# Around F109: a Minibinder on a Streptomyces DUF4232 Protein

Picture a phenylalanine held out on a loop, with an aspartate on either side of it a step or two away. An exposed aromatic ring offers a binder a broad apolar surface, and the acidic neighbors invite positive charge. That loop belonged to our target, a DUF4232 domain-containing protein from Streptomyces. The binder was a minibinder of 63 residues built from three helices. Every structure here, and every verdict on binding, was computed from predicted models; nothing was measured at the bench.

The target chain read: MRRVCSKAQLTLAVGRMDIGAGNVHLPLVFTNKSTTTCTLTGYPGVSLLDSTGAVIGDPATRRGPTRSPVSLPPGGSASSSVHTLNEGMNDTPCRRTAARIRVYPPDSFDAMTVPARSFRVCGGVFEVETMQSGMGG

The starting binder read: GKVMTAKEQQKAQERRFLALARRERRKVKKGDKALLKRMREAVLAQLHNPNDPTTKAILAILA

Predicted structure:
């Protein structure tokens, strides 16, 4: 029996930003805070919001390797890596500063938000991978 | 086990979202345009490509 994790079952955290070779990877980590096992499969929806809540640019595109569904027991975590470029890697500038990152869990109509902090989308690259088990780090 | 391509996995997610949209549409109260708009926004944030036939079908359900 497969149950999709709902927003109510999840907490969202931003993992450690990983910068290397001109690439920036930011883990988005979902943890099952409920008492029942649920599943996350595929890609989350990820957008940038400004301080008024307006969307900045297009949402992340779906990229990266394919992965099996992730079953999350209570307290278990799954992550999706968000990918962009370091500022200055090509002629395309970074998007204007975001206040928050809006994230839809896969197969959900309900969004969660986290502060954007120092994360910027640059070089015209804004990609998100499928869910993988663990915290991405 | 079966190995899915990235394109096949994206299409599988689109089919799951189509089924979800049909199911959740039935629960939307008459005249609740704000909820339908939020649902359409969620679709575009996750599927991205408004020109894809499956995405168009989902958006039509949520019109």
């Amino acid at each position: 029996m497969r149950r999709v994790c709902s927003k109510a079952q999840l907490t969202l955290a931003v993992g450690r930003m990983d910068i290397g070779a001109g690439n920036v990877h930011l883990p988005l980590v979902f943890t099952n805070k409920s008492t029942t096992t649920c599943t996350l499969t595929g890609y989350p929806g990820v957008s940038l919001l400004d301080s008024t809540g307006a969307v900045i640019g297009d949402p992340a595109t779906r990229r990266g390797p394919t992965r099996s569904p992730v079953s999350l027991p209570p307290g278990g975590s799954a992550s999706s890596s968000v990918h962009t470029l370091n500022e200055g890697m090509n002629d395309t500038p970074c998007r204007r500063t975001a206040a928050r990152i809006r994230v839809y869990p896969p197969d959900s109509f309900d969004a969660m938000t986290v502060p954007a902090r120092s994360f910027r989308v640059c070089g015209g690259v804004f990609e998100v991978e499928t869910m993988q088990s663990g915290m991405g780090g | 086990g079966k190995v899915m391509t990235a394109k096949e996995q994206q299409k599988a997610q689109e089919r799951r979202f189509l089924a979800l949209a049909r199911r959740e549409r039935r629960k939307v109260k008459k005249g609740d345009k704000a909820l339908l708009k939020r649902m359409r926004e969620a679709v575009l944030a996750q599927l991205h490509n408004p020109n894809d036939p499956t995405t168009k079908a989902i958006l039509a359900i949520l019109a």

The phenylalanine was the target's F109, with D107 and D110 close by. In the starting model, the binder's F17, L20, E24, M39, A42 and L62 all touched it. A second center was the target's R62, where the binder's E14 formed a salt bridge and Q10 and L47 made hydrogen bonds. Between the two, the binder's R16 paired with D107, and Q46 lay against G45 and Y104. We changed one or two residues at a time, always on the current lead.

## The helices over F109

In the L20I variant, predicted recognition of the target was intact, about level with the starting design. L20 sat on the binder's first helix, against D107 and F109. The isoleucine kept D107 but lost its contact with F109. Both side chains are apolar and of similar size, which probably explains why so little changed. The lead kept L20.

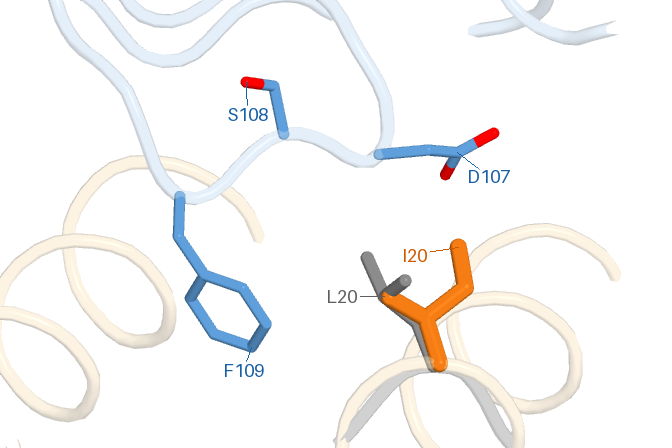
Close-up of L20I with target residues D107, S108 and F109; the old side chain is gray, the new one orange and the target's residues blue. These views use one predicted model apiece and draw its polar contacts as dashes; the description keeps to bonds found in a majority of the models.

The A45L and Q46H variant, set against the starting design, was a far weaker predicted binder of the target. Both residues sat on the second helix. A45 had rested on the target's Y104, while Q46 had touched G45 and Y104 and used its side chain to hydrogen-bond the backbones of D107 and S108. The model could not place either new side chain reliably, so the contacts cannot tell us which mutation did the harm, or how. Neither was kept.

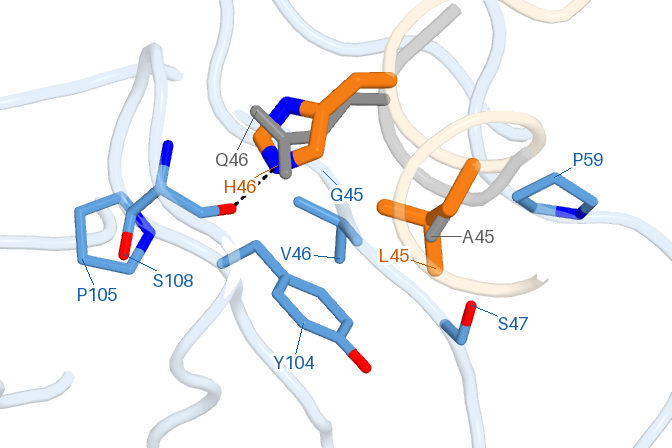
Close-up of Q46H with target residues G45, V46, S47, P59, Y104, P105 and S108.

The F17S and M39S variant looked, by prediction, like a much worse binder than the starting design. F17, on helix 1, had covered D107, S108 and F109, and M39, on helix 2, had covered F109. Both serines were left with only marginal contact. The binder's V43 moved onto F109 and L20 reached S108, but neither made up the loss. The likely reason is that serine is too small and too polar to cover an aromatic ring. The pair was made together, so the blame stays shared, and the starting design remained the lead.

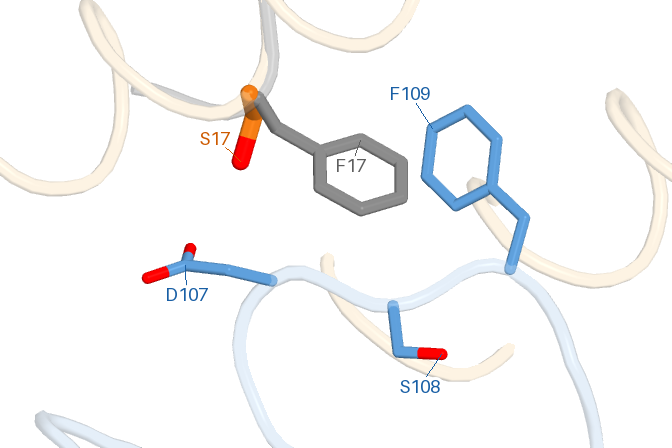
Close-up of F17S with target residues D107, S108 and F109.

## The R62 loop and the start of helix 1

Under A6R and H48Q, the modelled interface with the target became neither stronger nor weaker. A6, near the start of helix 1, had only grazed Y43, G64 and T66, and the arginine ended up close to the target's R63, a like charge. H48, on the binder's loop after helix 2, had touched P59 and T61; the glutamine kept T61 and hydrogen-bonded the backbone of A60. Meanwhile, Q10 and Q13 lost their contact with Y43. Perhaps the new polar contact offset those losses, but the model does not prove it. Neither mutation was carried forward.

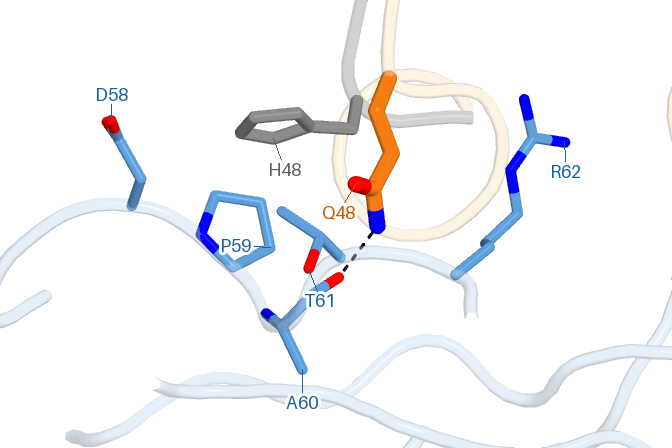
Close-up of H48Q with target residues D58, P59, A60, T61 and R62.

For T5H, predicted binding to the target was steady. T5 lay in the loop before helix 1, at the fringe of the target's T66, and the histidine made the same slight contact. Elsewhere, Q9 reached Y43 and the backbone of Q46 bonded with R62. A position with so little contact probably has little to gain or lose from a new side chain. T5 stayed.

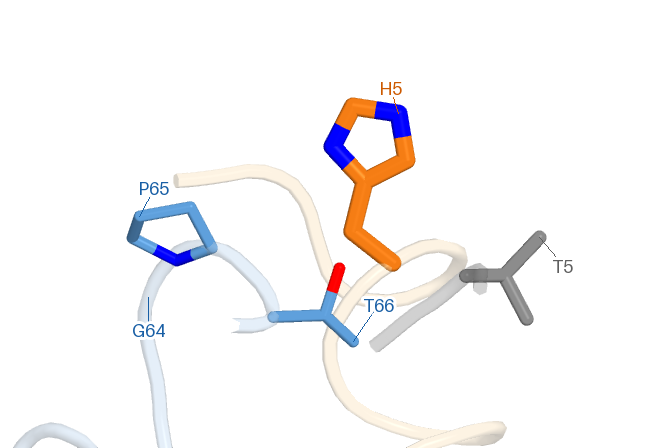
Close-up of T5H with target residues G64, P65 and T66.

Looking at A6K and A60E together, the computed binding verdict was neutral. The lysine, like the arginine tried there before, came near the target's R63, and Q10 and Q13 again lost Y43. A60, on helix 3, had no steady contact with the target, and neither did the glutamate. Positive charge beside R63 should bring some repulsion, yet the ranking hardly moved, so any cost appears to have been small or offset. The starting design was still the lead.

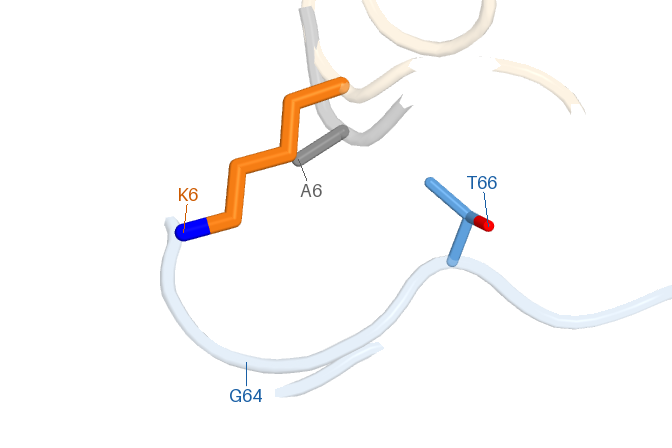
Close-up of A6K with target residues G64 and T66.

In the F17M and H48Q variant, predicted recognition of the target was better. M17 still covered D107 and F109, though it gave up S108. Q48 touched T61 and R62, and its side chain hydrogen-bonded the backbones of A60 and R62. The binder's V43 also met F109. Methionine is large and apolar like phenylalanine, which may be why the patch stayed covered. H48Q had been neutral alongside A6R, but here it came with F17M, so the gain cannot be assigned to either one. Both mutations were carried forward as the new current lead.

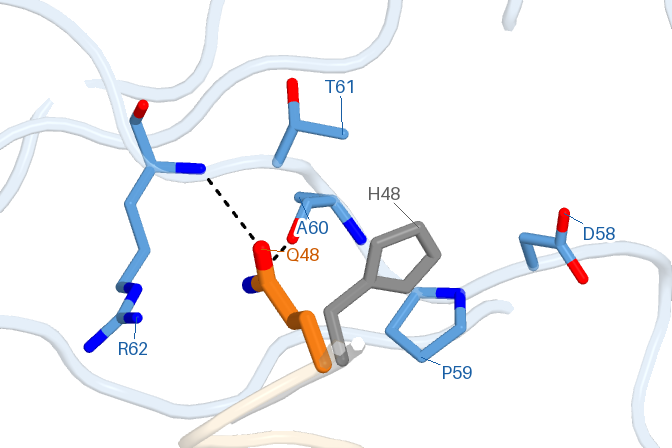
Close-up of H48Q with target residues D58, P59, A60, T61 and R62.

## From Y104 to D110

The A42R variant, set against the current lead, was a far weaker predicted binder of the target. A42, on helix 2, had nestled against Y104 and F109. The arginine kept F109 and gained a salt bridge with D110, but Y104 was lost, and E24 and M39 both came away from F109. A plausible reading is that a long, charged side chain suits this mostly aromatic spot poorly, and one salt bridge did not repay the disruption. A42 stayed.

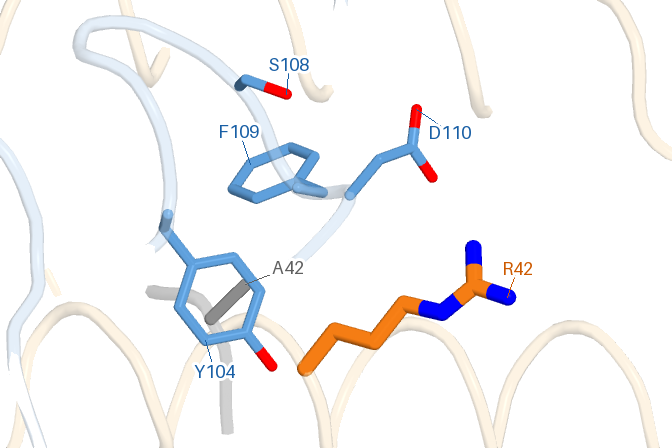
Close-up of A42R with target residues Y104, S108, F109 and D110.

The A21L variant looked, by prediction, like a much worse binder than the current lead. On helix 1, A21 had only brushed F109, whereas the leucine lay firmly against it. That sounds like progress, but E24 and L62 lost their own contacts with the same ring. Leucine's extra bulk probably crowded a space that suited alanine. The lead was unchanged.

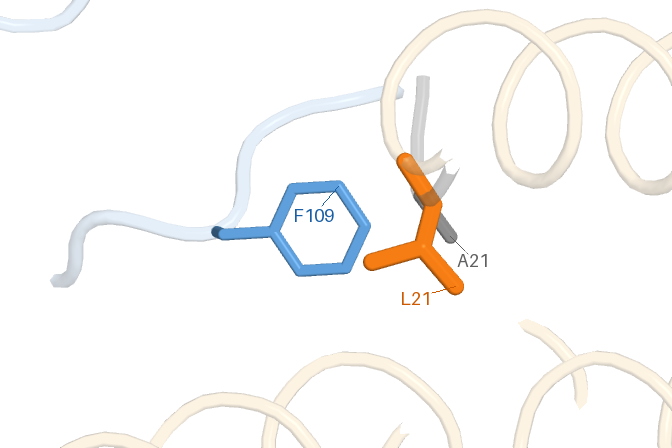
Close-up of A21L with target residue F109.

Under R38K, the modelled interface with the target became stronger. R38, on helix 2, had only skimmed Y104; the lysine formed a salt bridge with D110. Q48 also gained a hydrogen bond to R62 and contact with P59, while V43 let go of F109. Opposite charges meeting at D110 offer a reasonable explanation, and here a single mutation stood alone. K38 joined M17 and Q48 in the current lead.

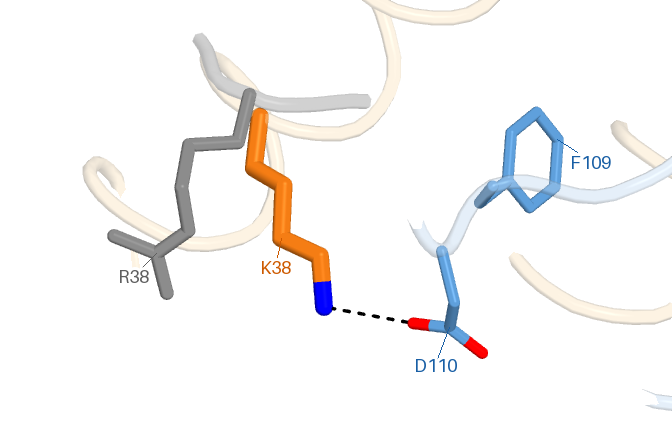
Close-up of R38K with target residues F109 and D110.

## From Y43 across to F109

For Q13V, predicted binding to the target was far lower. Q13, on helix 1, had lain against Y43 and hydrogen-bonded its backbone through the side chain. The valine did neither and only skimmed R62. Around it, E14 lost its salt bridge with R62, L47 its backbone hydrogen bond to R62, and Q9 its contact with T130. Valine's side chain cannot hydrogen-bond, which probably accounts for part of the fall. Q13 was retained.

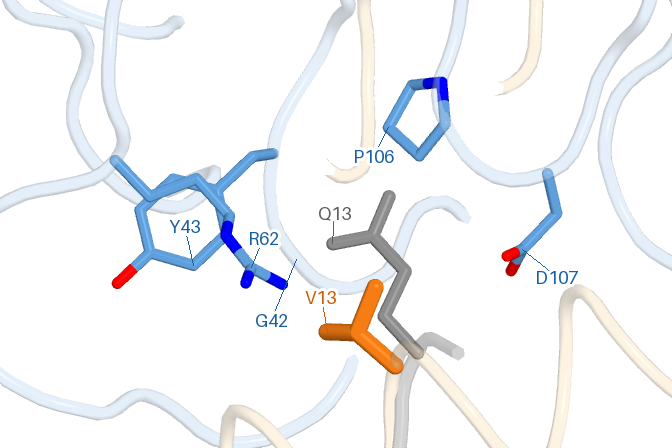
Close-up of Q13V with target residues G42, Y43, R62, P106 and D107.

Looking at K38R and L62D together, the computed binding verdict was strongly unfavorable. R38 still formed a salt bridge with D110. L62, on helix 3, had rested on F109, and the aspartate had no steady contact with the target. L20 also left D107, and L47 lost its hydrogen bond to R62. An acidic side chain is a poor substitute for an apolar one beside an aromatic ring, so L62D is the likelier culprit, though the two were never separated. Neither was kept.

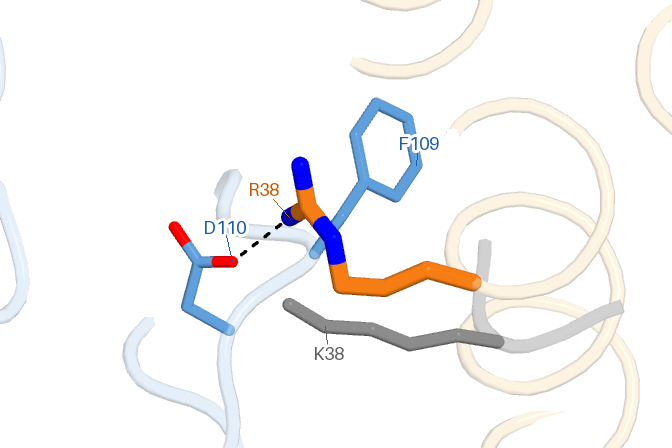
Close-up of K38R with target residues F109 and D110.

In the L20F and V43F variant, predicted recognition of the target was much poorer. F20 added S108 to the contacts with D107 and F109, and F43, on helix 2, settled on F109, which V43 had only grazed. Yet Q9 lost T130, L47 lost its hydrogen bond to R62, and R16 covered D107 less well. Two large rings may simply have been too much for the space. The pair was dropped, with no way to divide the cost.

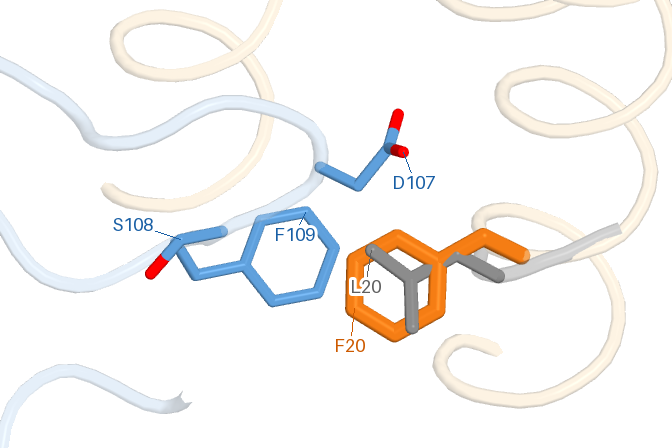
Close-up of L20F with target residues D107, S108 and F109.

The A21L and Q48R variant, set against the current lead, was a far weaker predicted binder of the target. L21 again lay on F109, and A21L had already fared badly by itself. R48 touched T61 but lost P59, R62 and the hydrogen bonds Q48 had made to A60 and R62. Arginine near the target's R62 brings like charges together, a possible further cost, but one this pairing cannot isolate. A21 and Q48 both stayed.

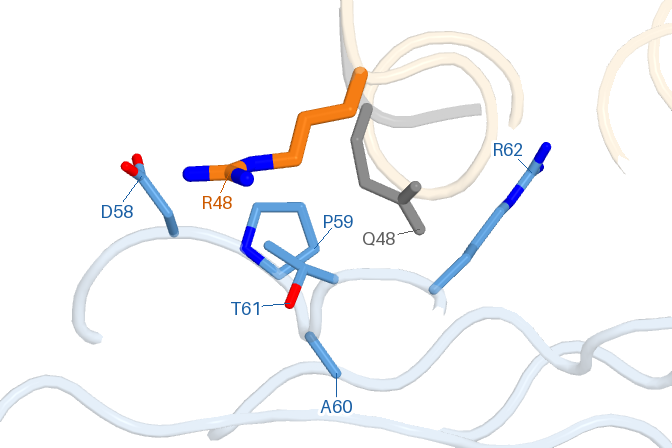
Close-up of Q48R with target residues D58, P59, A60, T61 and R62.

The Q46N and L62M variant looked, by prediction, like a much worse binder than the current lead. N46 hydrogen-bonded the backbone of G45, but it lost Y104 and the bonds to the backbones of D107 and S108. M62 still covered F109. Asparagine is shorter than glutamine, which may be why it missed those partners. L62M came along with it, however, and its share is unknown. The lead stood.

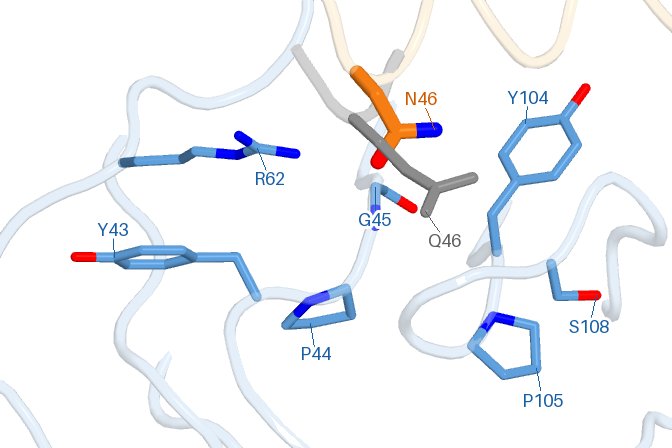
Close-up of Q46N with target residues Y43, P44, G45, R62, Y104, P105 and S108.

## Helix 1 along T66, R63 and R62

Under Q9H, the modelled interface with the target became weaker. Q9 had touched T66 and T130, and its side chain had hydrogen-bonded the backbone of R67. The histidine kept only T66. The lost polar contact is the likeliest reason, and this was a single mutation. Q9 remained in the lead.

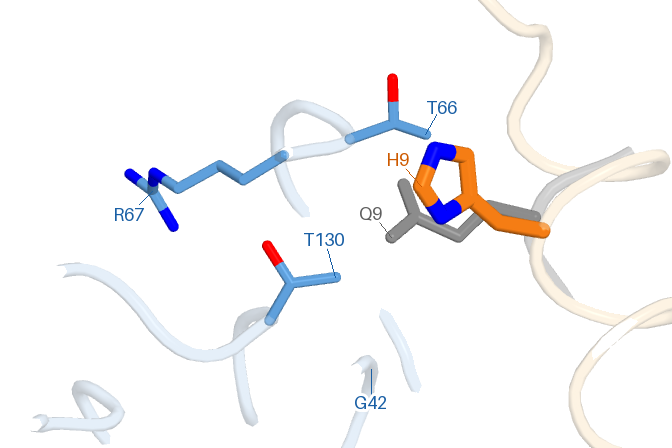
Close-up of Q9H with target residues G42, T66, R67 and T130.

For A6R and R15E, predicted binding to the target was higher. R6 now lay against the target's R63, and Q48 gained T61. Residue 15, also on helix 1, had no steady target contact as arginine or as glutamate. Two like charges side by side do not account for a gain, and the contacts offer no clear alternative. A6R had been neutral in its earlier pairing, on an earlier lead. Both mutations were carried forward, with the credit undivided.

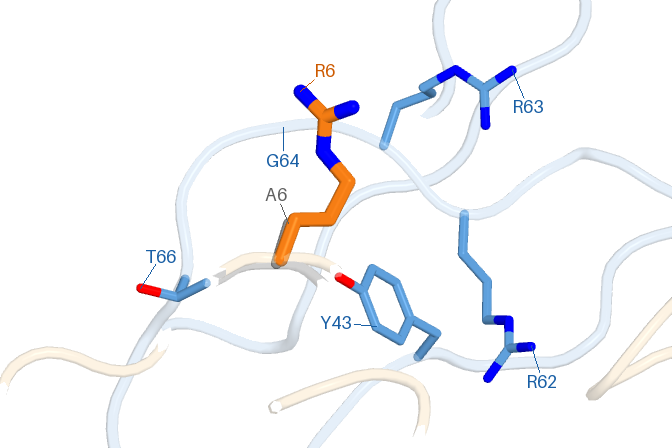
Close-up of A6R with target residues Y43, R62, R63, G64 and T66.

Looking at Q10E and M39L together, the computed binding verdict was unfavorable. Q10 had touched Y43 and R62, hydrogen-bonded R62 through its own backbone, and reached R62's backbone with its side chain. E10 kept only the contact with R62. L39 still covered F109, as M39 had. Glutamate's charge should suit R62, so the drop more likely reflects the lost hydrogen bonds, but M39L cannot be cleared. Neither was adopted.

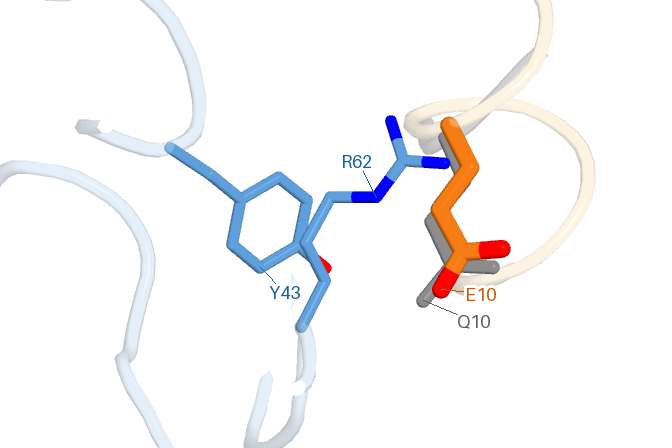
Close-up of Q10E with target residues Y43 and R62.

## The complex as a whole

The best design was therefore the lead carrying A6R, R15E, F17M, R38K and H48Q, and it was predicted to bind far better than the starting design.

The final binder read: GKVMTRKEQQKAQEERMLALARRERRKVKKGDKALLKKMREAVLAQLQNPNDPTTKAILAILA

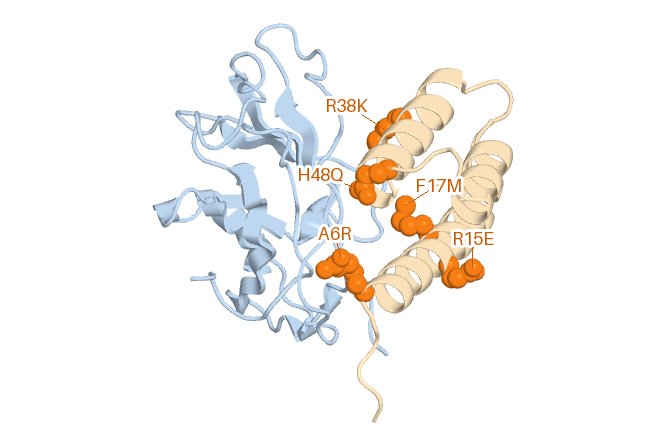
The whole final complex, target pale blue and binder pale orange, with the side chains that differ from the start as orange spheres.

## What this target wants from a binder

Around F109, the predictions favored apolar side chains of the right size. Position 17 took methionine in a winning pair, position 20 accepted leucine or isoleucine, and leucine stayed at 62. Serines at 17 and 39 together were costly, as was a pair containing aspartate at 62. More bulk was no remedy: leucine at 21 failed alone, and phenylalanines at 20 and 43 failed together. Position 42 favored a small alanine over arginine.

Beside that ring, positive charge had its place. Lysine at 38, facing D110, was a clear gain by itself. R16, paired with D107, was never varied, so its value is only presumed.

Along Y43, T66 and R67, the predictions favored glutamines at 13 and 9, whose side chains hydrogen-bonded the target's backbone; valine at 13 and histidine at 9 each lost ground alone. Glutamine also held at 10 and 46, though every replacement there came with a second mutation. Near R62, glutamine at 48 appeared in one neutral pair and one better pair, so it looks suitable rather than proven. Arginine or lysine at 6 was tolerated next to R63, but the reason for the later gain remains open.

The advice the predictions favor, then, is to cover F109 without crowding it, meet D110 with lysine, and keep the glutamines that reach the target's backbone. Whether any of these designs truly binds is a question for the bench.